# Mutating a nanobody against a molybdopterin synthase sulfur carrier

The target was the sulfur carrier subunit of molybdopterin synthase from Robiginitomaculum sp., a small protein that supplies sulfur for molybdenum cofactor synthesis. The site was a largely hydrophobic surface of loops and strands, bordered by helices and extending toward the C-terminal tail. Nothing here was measured: every structure and outcome is a prediction.

Target sequence: MQDITIQLFGAFRPLGATMALQVPKGASVHDVRAAFADNLPKDLHDLLEVSRFADERAVLAENAIVVENSKLAVLPPVSGG

Starting nanobody: QVQLVESGGGLVQAGGSLRLSCTASGRTSGIELMAWFRQAPGKERDRVSAIYVEIGLTWYHDSVKGRFTISRDNAKNTVYLQMNSLKPEDTAVYYCAADVWDYDAFRYVYDYWGQGTQVTVSS

Structure prediction before any mutation:
């Protein structure tokens, strides 16, 4: 298992500024999305489905592999693309 | 309320550079994304670049990628647009905008806009 931190934006923000998760080593963004969903009220699952994960440099593909102590953000859709 | 004030526009020859600034004041703690838009005469307003002010992730329209750089100074509540290798096609009024999460509409909205700053690139 490895630790990651997700910075929360938009409607996720009331859950806290960040959320810490543990995921298997070699986990993808897809796996992170699933782990995040397990800690999320059902009312936010539809928003999560259309949200994207990013690091400081880029929006990440679903198959991108995350590394230990990654700092990620979950980004709801924005106005104008 | 948030107020946005742009500066740095002007007249420049093709190939030149300008740096735009946008300073936010007021209740800025809810701002998550700041963006630059531009509107040329007879055209629609287009987003040029954006930055997530807390994480630093940036986005660029393809027409400016590699030439423009957006950056931030969170201590001053200011974002910058460094515009290099300017072309006559870049001539427009440039607007700063702030995107905030609207809990009633359950989406981001660009609630705050500056008055714009003119950039004119002559050949």
């Amino acid at each position: 298992m490895q630790d990651i931190t997700i910075q929360l934006f938009g409607a996720f923000r009331p859950l806290g500024a960040t959320m810490a998760l543990q995921v298997p080593k070699g986990a993808s963004v897809h796996d992170v999305r699933a782990a995040f969903a397990d800690n999320l009220p059902k009312d936010l699952h539809d928003l999560l489905e259309v949200s994207r994960f990013a690091d400081e440099r880029a929006v990440l593909a679903e198959n991108a592999i995350v590394v230990e102590n990654s700092k990620l953000a979950v980004l709801p859709p924005v106005s104008g693309g | 309320q948030v107020q946005l004030v742009e500066s740095g526009g002007g007249l420049v020859q093709a190939g030149g550079s300008l740096r735009l600034s946008c300073t936010a004041s007021g209740r800025t703690s809810g701002i998550e994304l700041m963006a630059w838009f531009r509107q040329a005469p007879g055209k629609e307003r287009d987003r040029v670049s954006a930055i997530y002010v807390e994480i630093g992730l940036t986005w660029y329209h393809d027409s400016v990628k590699g030439r423009f750089t957006i950056s931030r100074d969170n201590a001053k509540n200011t974002v910058y647009l460094q515009m290099n290798s300017l072309k006559p096609e870049d001539t427009a009024v440039y607007y700063c905008a702030a995107d905030v999460w609207d809990y009633d509409a359950f989406r981001y909205v660009y609630d705050y806009w500056g008055q714009g700053t003119q950039v004119t690139v002559s050949s």

Numbering is sequential along each chain, with no antibody scheme applied.

In the starting model, Glu32 of CDR1 and Glu54 of CDR2 formed salt bridges with target Arg13. CDR2's Tyr52 and Ile55 lay against target Phe9, while CDR3's aromatic residues covered target Ala11, Pro14, Leu47 and the stretch from Pro76 to Ser79. In each round, a script mutated the running best, beginning with this design.

## Round 1: Gly56Leu

Gly56Leu, in CDR2, left the score essentially level. The glycine had only grazed target Glu56, and leucine found no lasting partner, so its added hydrophobic surface apparently went unused. The starting design remained the running best.

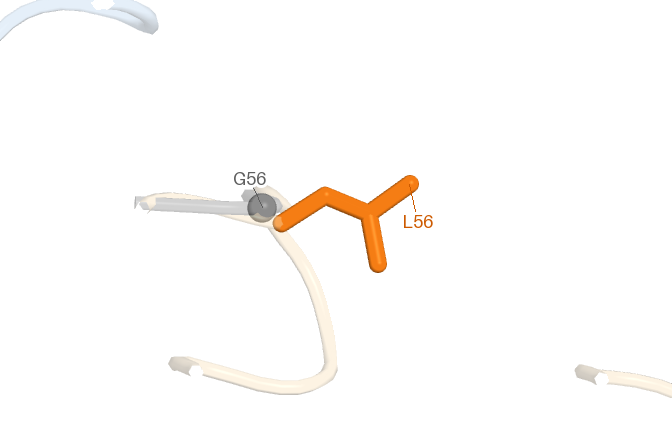
Gly56Leu, with no target residue near enough to draw; close-ups show old side chains in gray, new ones in orange and target residues in blue. Throughout, dashed lines are the polar contacts of just the one model drawn; a bond that most other predictions lack is treated as absent in the text.

## Round 2: Ile31Val/Asp99Ile/Arg107Lys

Ile31Val/Asp99Ile/Arg107Lys outperformed the starting design in silico by a wide margin and became the running best. None of the new side chains, in CDR1 and CDR3, held a contact with the target. Nearby, Tyr110 gained a hydrogen bond to target Ser79's backbone, Tyr108 lost its bond to that residue, and Ile55 slipped off target Glu56 and Ala73.

Asp99 had skimmed target Val78 and Ser79, so removing a charge beside a hydrophobic patch may have helped, but no mutation was tested separately.

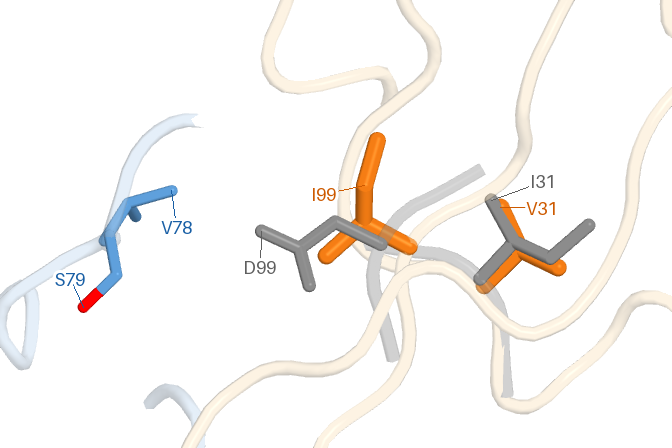
Asp99Ile and Ile31Val, with target Val78 and Ser79.

## Round 3: Val53Pro

Val53Pro was superior by the score and was carried forward. Neither residue engaged the target, and Tyr110 lost its new hydrogen bond, so the contacts did not explain the gain. Proline restricts the backbone and may have steadied CDR2 between the interface residues Tyr52 and Glu54.

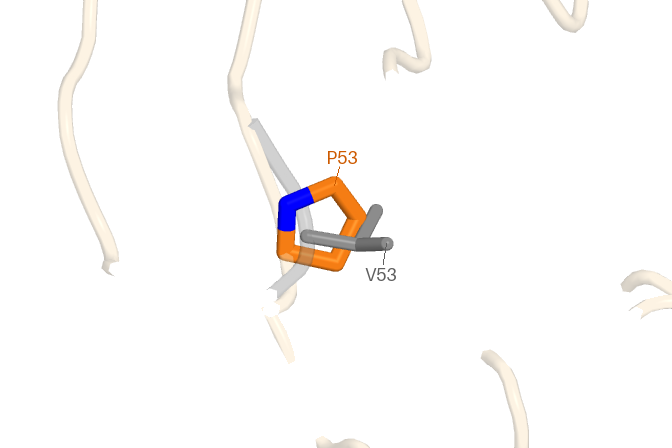
Val53Pro, with no target residue close enough to appear.

## Round 4: Tyr110Asp

With Tyr110Asp in CDR3, the design underperformed in silico and was set aside. Tyrosine had brushed target Val78, whereas aspartate made no persistent contact. So small a loss was an incomplete explanation; placing another negative charge beside the binder's Asp111 may also have mattered.

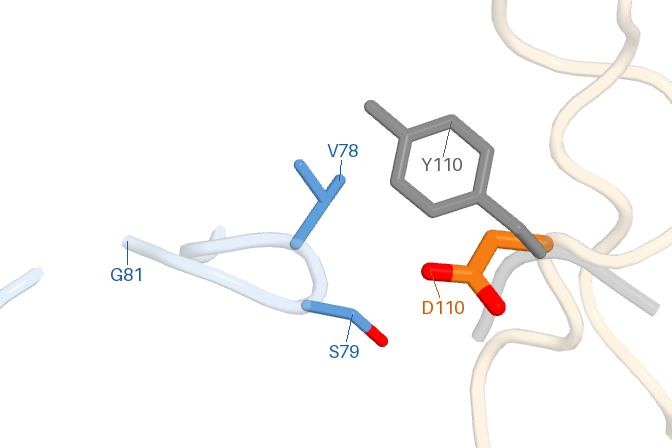
Tyr110Asp, with target Val78, Ser79 and Gly81.

## Round 5: Leu33Ile/Phe106Trp/Lys107Arg/Tyr108Arg

Leu33Ile/Phe106Trp/Lys107Arg/Tyr108Arg was far inferior by the score and was dropped. Ile33 kept only a faint hold on target Val78, Trp106 traded target Ala11 for Asp46 while keeping Leu47, and Arg107 stayed clear. Arg108 retained tyrosine's contacts and added hydrogen bonds to the backbone of target Pro76 and Ser79.

Elsewhere, Trp101 came away from target Leu47 and Pro76, and Tyr103 lost its bond to target Gly10. The new polar contacts seemingly could not compensate for a disturbed CDR3.

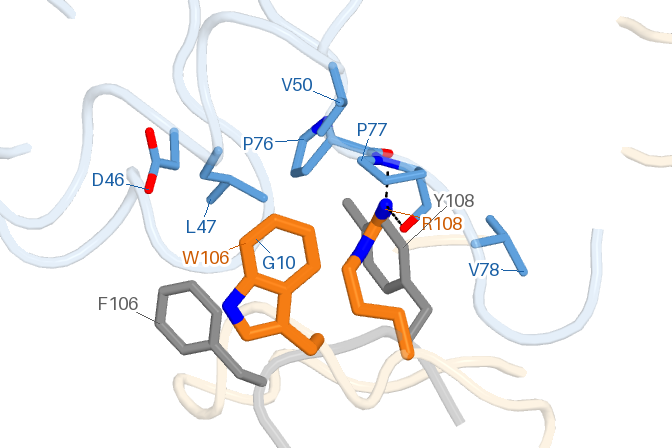
Tyr108Arg and Phe106Trp, with target residues including Asp46, Leu47, Pro76 and Val78.

## Round 6: Leu33Ala/Tyr52Trp/Tyr103Phe/Asp104Ala

Leu33Ala/Tyr52Trp/Tyr103Phe/Asp104Ala underperformed heavily in silico and was discarded. The variant could not be placed reliably on the target, leaving only the old contacts to reason from. Alanine shortened the side chain that had met target Val78, tryptophan enlarged the ring against target Phe9 and Leu75, and phenylalanine removed a hydroxyl from the residue bonded to target Gly10. Asp104 had had no regular partner.

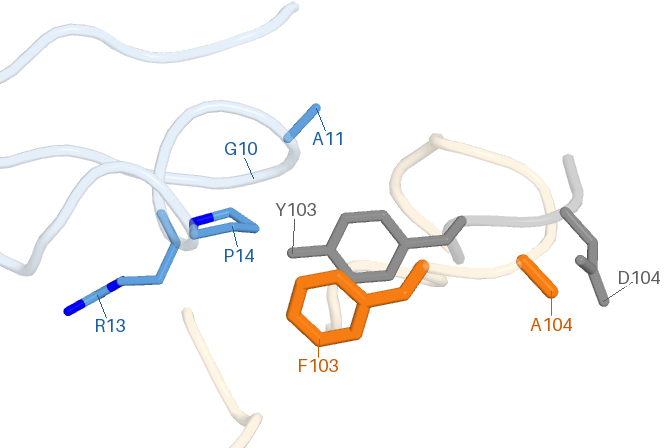
Tyr103Phe and Asp104Ala laid onto the earlier design's pose, with target Gly10, Ala11, Arg13 and Pro14.

## Round 7: Leu57Phe

Leu57Phe, in CDR2, proved much inferior by the score and was not kept. Leucine had rested on target Ala58, and phenylalanine reached Val59 and Leu75 as well. However, the binder's Glu54 lost its hydrogen bond to target Gln7. The rigid ring may have won its extra contacts by nudging CDR2 out of position.

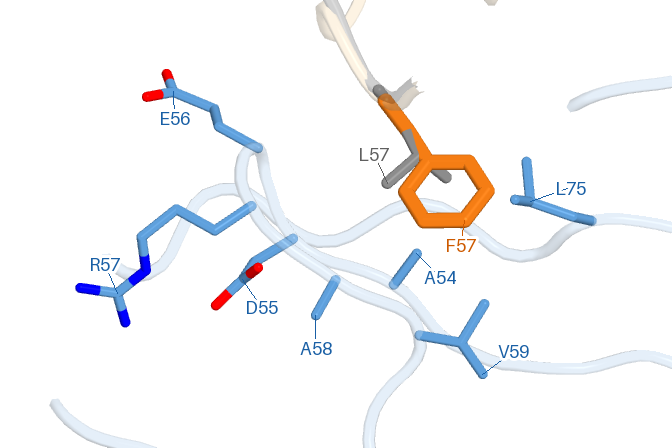
Leu57Phe, with target residues including Ala58, Val59 and Leu75.

## Round 8: Glu32Tyr/Leu57Phe/Tyr108Met

The running best far outperformed Glu32Tyr/Leu57Phe/Tyr108Met in silico and stayed in place. No dependable binding mode emerged. Tyrosine could not reproduce Glu32's salt bridge to target Arg13, and methionine replaced the ring lying on target Pro76 and Val78. Since Leu57Phe had been costly alone, the other mutations could not be judged.

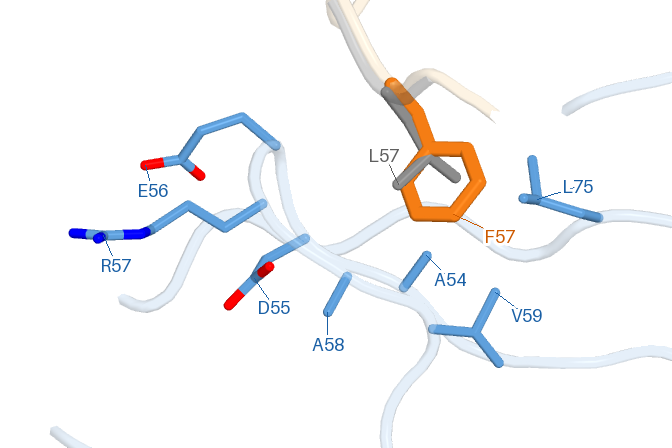
Leu57Phe laid onto the earlier design's pose, with target residues including Ala58, Val59 and Leu75.

## Round 9: Gly30Ser

Gly30Ser made no appreciable difference to the score and was not adopted. This CDR1 position stayed off the target with either residue, so the added hydroxyl presumably had little to do.

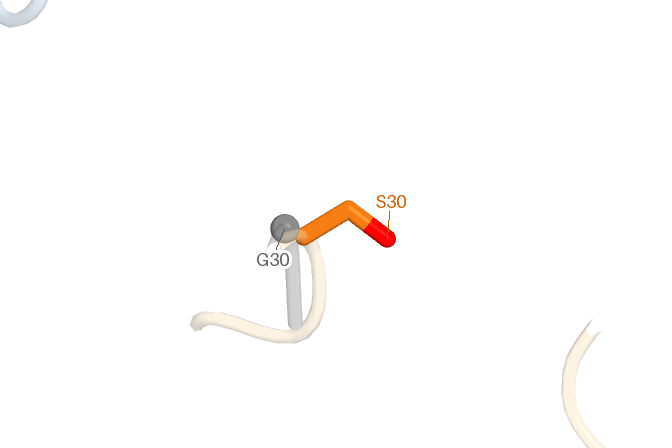
Gly30Ser, with no target residue within drawing range.

## Round 10: Asp104Ala

Asp104Ala roughly tied with the running best, which was retained. Neither side chain at this CDR3 position engaged the target, and the charge appeared dispensable. This suggested that round 6's decline arose from its other mutations.

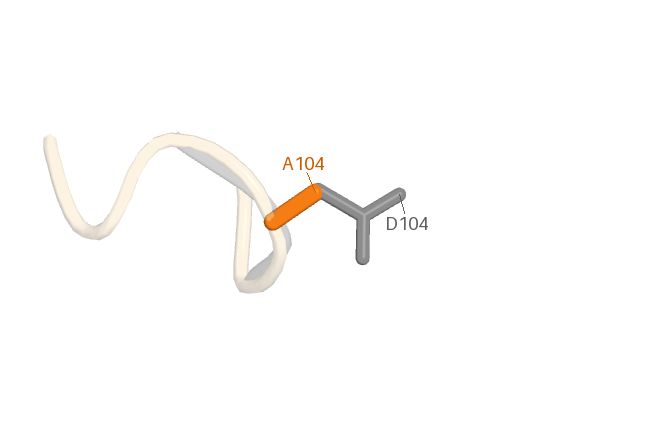
Asp104Ala, with no target residue nearby to show.

## Round 11: Leu33Ile/Tyr52Ser/Ile55Arg/Trp101Ser

By the score, Leu33Ile/Tyr52Ser/Ile55Arg/Trp101Ser was greatly inferior, and it went no further. Its position on the target was uncertain. The serines removed Tyr52's ring from target Phe9 and Leu75, and Trp101's from target Gly10, Ala11, Leu47 and Pro76. Arginine put a charge where Ile55 had met target Phe9 and Ala73, and isoleucine reshaped the contact with target Val78. Together, they probably stripped away too much hydrophobic packing.

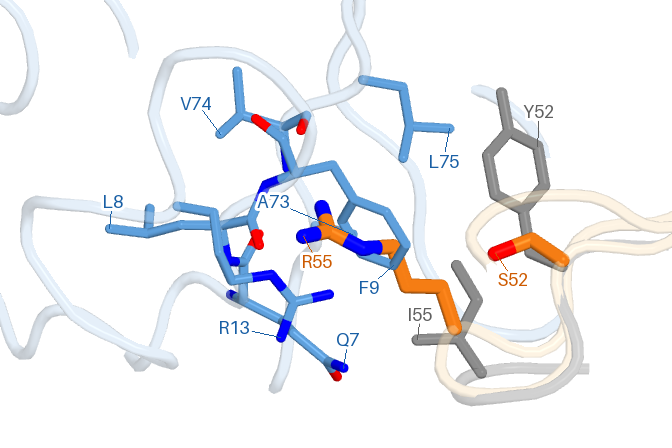
Ile55Arg and Tyr52Ser laid onto the earlier design's pose, with target residues including Phe9, Ala73 and Leu75.

## Round 12: Glu32Asp/Trp101Tyr/Tyr108Arg

Glu32Asp/Trp101Tyr/Tyr108Arg also underperformed sharply in silico and was rejected. The modelling settled on no trustworthy complex. Aspartate kept the charge but had less reach toward target Arg13 and Gly10. Tyrosine offered a smaller ring to span target Ala11, Leu47 and Pro76, while arginine brought charge to target Pro76 and Val78. Any of these could have contributed.

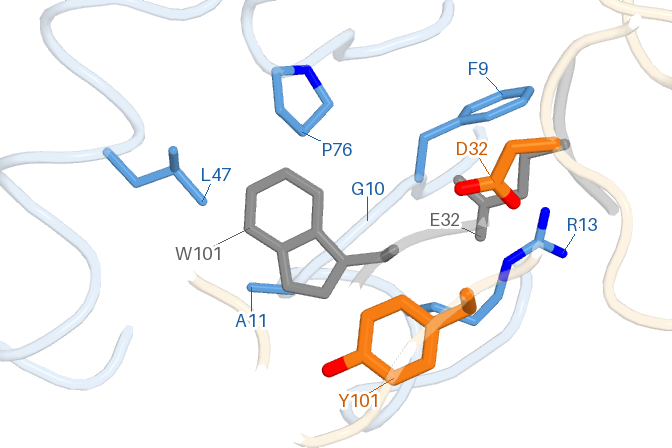
Trp101Tyr and Glu32Asp laid onto the earlier design's pose, with target residues including Phe9, Arg13, Leu47 and Pro76.

## Round 13: Tyr52Phe/Gly56Trp/Leu57Met/Phe106Leu

Tyr52Phe/Gly56Trp/Leu57Met/Phe106Leu came out far inferior by the score and was passed over. It had no well-defined placement either. CDR2 lost Tyr52's hydroxyl, gained a bulky ring near target Glu56, and offered a more flexible side chain to target Ala58. CDR3 lost the ring against target Ala11 and Leu47. All the replacements were hydrophobic, suggesting that hydrophobicity without the matching shape was insufficient.

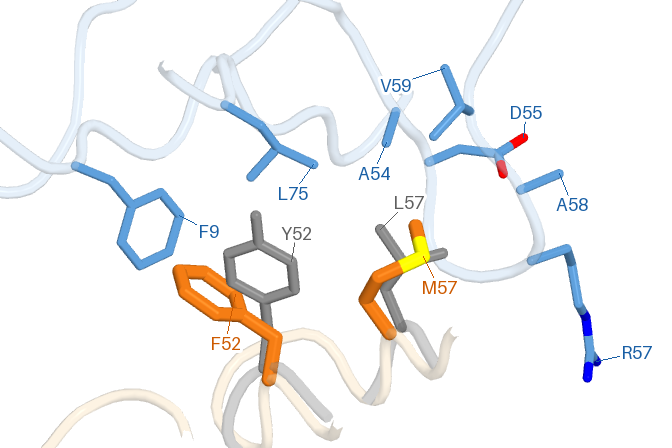
Leu57Met and Tyr52Phe, with target residues including Phe9, Ala58 and Leu75.

## Round 14: Asp104Ala/Phe106Gly/Tyr110Asp/Asp111Gly

Asp104Ala/Phe106Gly/Tyr110Asp/Asp111Gly outperformed the running best in silico and replaced it. Phe106's packing against target Ala11 and Leu47 disappeared, as did Tyr110's light touch on target Val78. None of the new residues bound the target in the model, so contacts could not account for the gain.

Alone, Asp104Ala had been neutral and Tyr110Asp unfavorable. The glycines may have let CDR3 relax, or losing Asp111 may have made Asp110 easier to accommodate, but neither idea was tested separately.

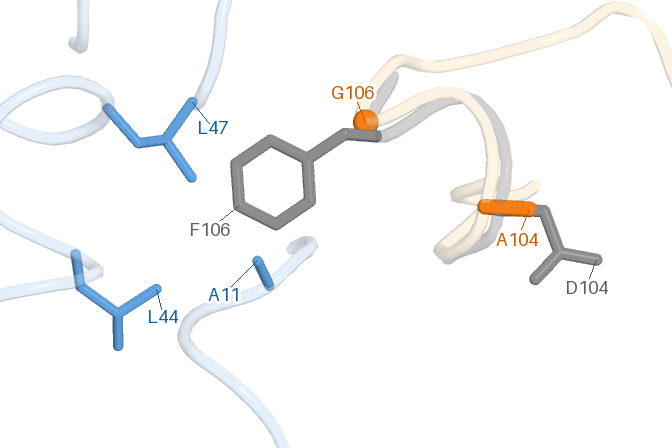
Phe106Gly and Asp104Ala, with target Ala11, Leu44 and Leu47.

## Round 15: Leu57Trp

Leu57Trp underperformed the new running best by a large margin in silico and was not retained. Leucine had sat against target Ala58, but with tryptophan the complex could not be predicted with confidence. Together with round 7, this suggested that the position had little room for an aromatic ring.

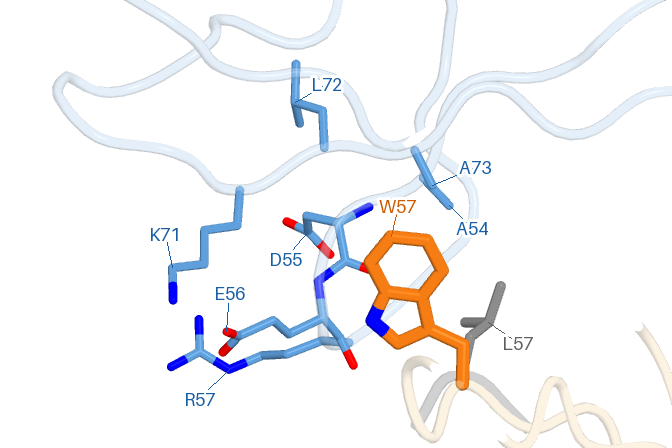
Leu57Trp, with target residues including Asp55, Glu56, Arg57 and Ala73.

## Round 16: Leu33Phe/Glu54Asp/Tyr103Asp/Tyr108Phe

The score put Leu33Phe/Glu54Asp/Tyr103Asp/Tyr108Phe far below the running best, and it was abandoned. No reliable arrangement was found. Phe33 added bulk where leucine had met target Val78, and Asp54 shortened a salt-bridge partner of target Arg13. Asp103 replaced the ring on target Ala11 and Pro14 with a charge, while Phe108 kept a ring but lacked the hydroxyl. Their individual effects were unresolved.

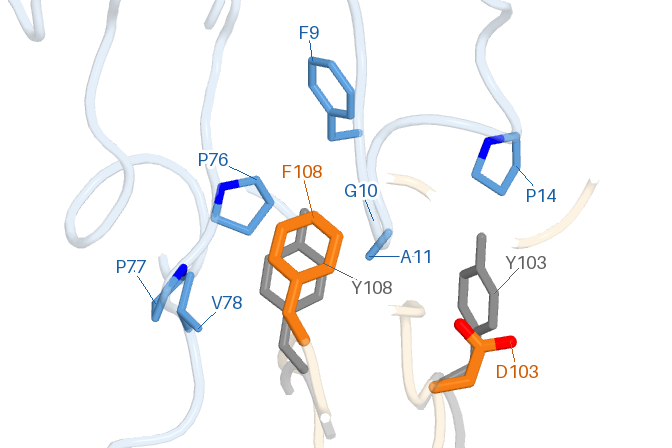
Tyr108Phe and Tyr103Asp, with target residues including Ala11, Pro14, Pro76 and Val78.

## Round 17: Glu54Asp

Glu54Asp alone was greatly inferior by the score, so glutamate stayed. The salt bridge to target Arg13 vanished, and aspartate merely brushed target Gln7 and Phe9. With the same charge but one methylene fewer, it apparently could not reach the arginine. This mutation might have been enough to explain round 16.

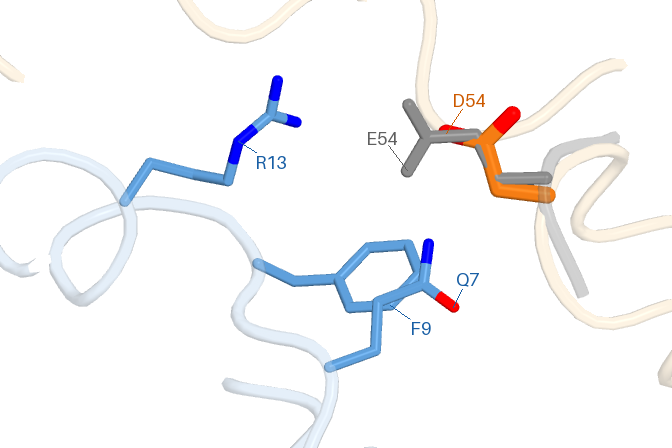
Glu54Asp, with target Gln7, Phe9 and Arg13.

## Round 18: Leu33Ile/Leu57Gly/Tyr103Pro/Tyr108Asn

In silico, Leu33Ile/Leu57Gly/Tyr103Pro/Tyr108Asn underperformed severely and was not taken up. Its docking was too uncertain to interpret. Isoleucine altered the shape facing target Val78, and glycine removed the side chain on target Ala58. Proline and asparagine replaced the rings covering target Ala11 and Pro14, and Pro76 and Val78, respectively. The combined loss of packing was a plausible cause.

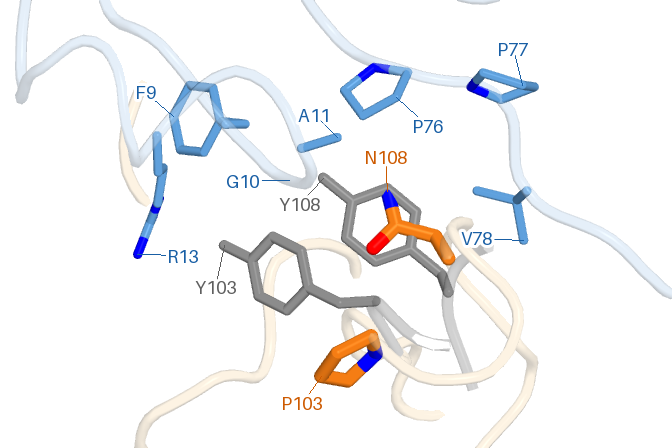
Tyr108Asn and Tyr103Pro, with target residues including Gly10, Ala11, Pro76 and Val78.

## The final design

The overall best came from round 14 and carried Ile31Val/Val53Pro/Asp99Ile/Asp104Ala/Phe106Gly/Arg107Lys/Tyr110Asp/Asp111Gly. It far outperformed the start in silico, and its interface was predicted with confidence.

Final nanobody: QVQLVESGGGLVQAGGSLRLSCTASGRTSGVELMAWFRQAPGKERDRVSAIYPEIGLTWYHDSVKGRFTISRDNAKNTVYLQMNSLKPEDTAVYYCAAIVWDYAAGKYVDGYWGQGTQVTVSS

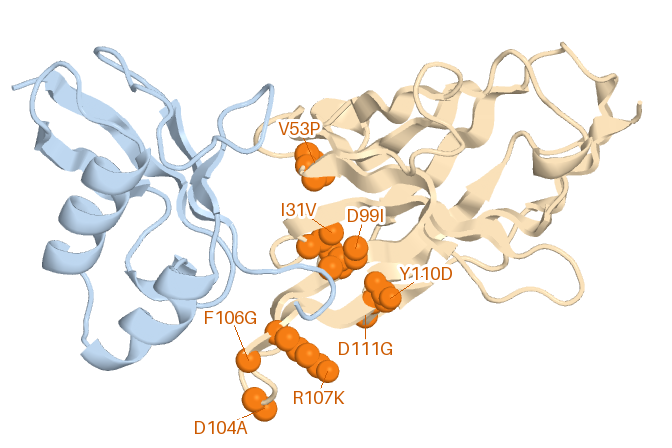
The final complex, with the target in pale blue, the binder in pale orange and side chains that differ from the start as orange spheres.

## What this target wants from a binder

The predictions favored glutamates at binder positions 32 and 54, both paired with target Arg13, with Glu32 also bonding to target Gly10's backbone. Around them, they favored closely fitted hydrophobic residues: Tyr52 and Ile55 on target Phe9, Leu33 on target Val78, and Leu57 on target Ala58. In CDR3, they favored broad rings: Trp101 across target Gly10, Ala11, Leu47 and Pro76, Tyr103 on target Ala11 and Pro14 with a bond to Gly10, and Tyr108 on target Pro76 and Val78.

The clearest things to avoid, each tested alone, were a shorter acid at position 54 and phenylalanine or tryptophan at 57. The other interface positions were changed only in groups, so their individual requirements remained less certain. Phe106 was dispensable in the combination tried.

Every predicted gain came with mutations whose new residues stayed off the target. The predictions therefore favored preserving the central contacts and tuning the loops around them.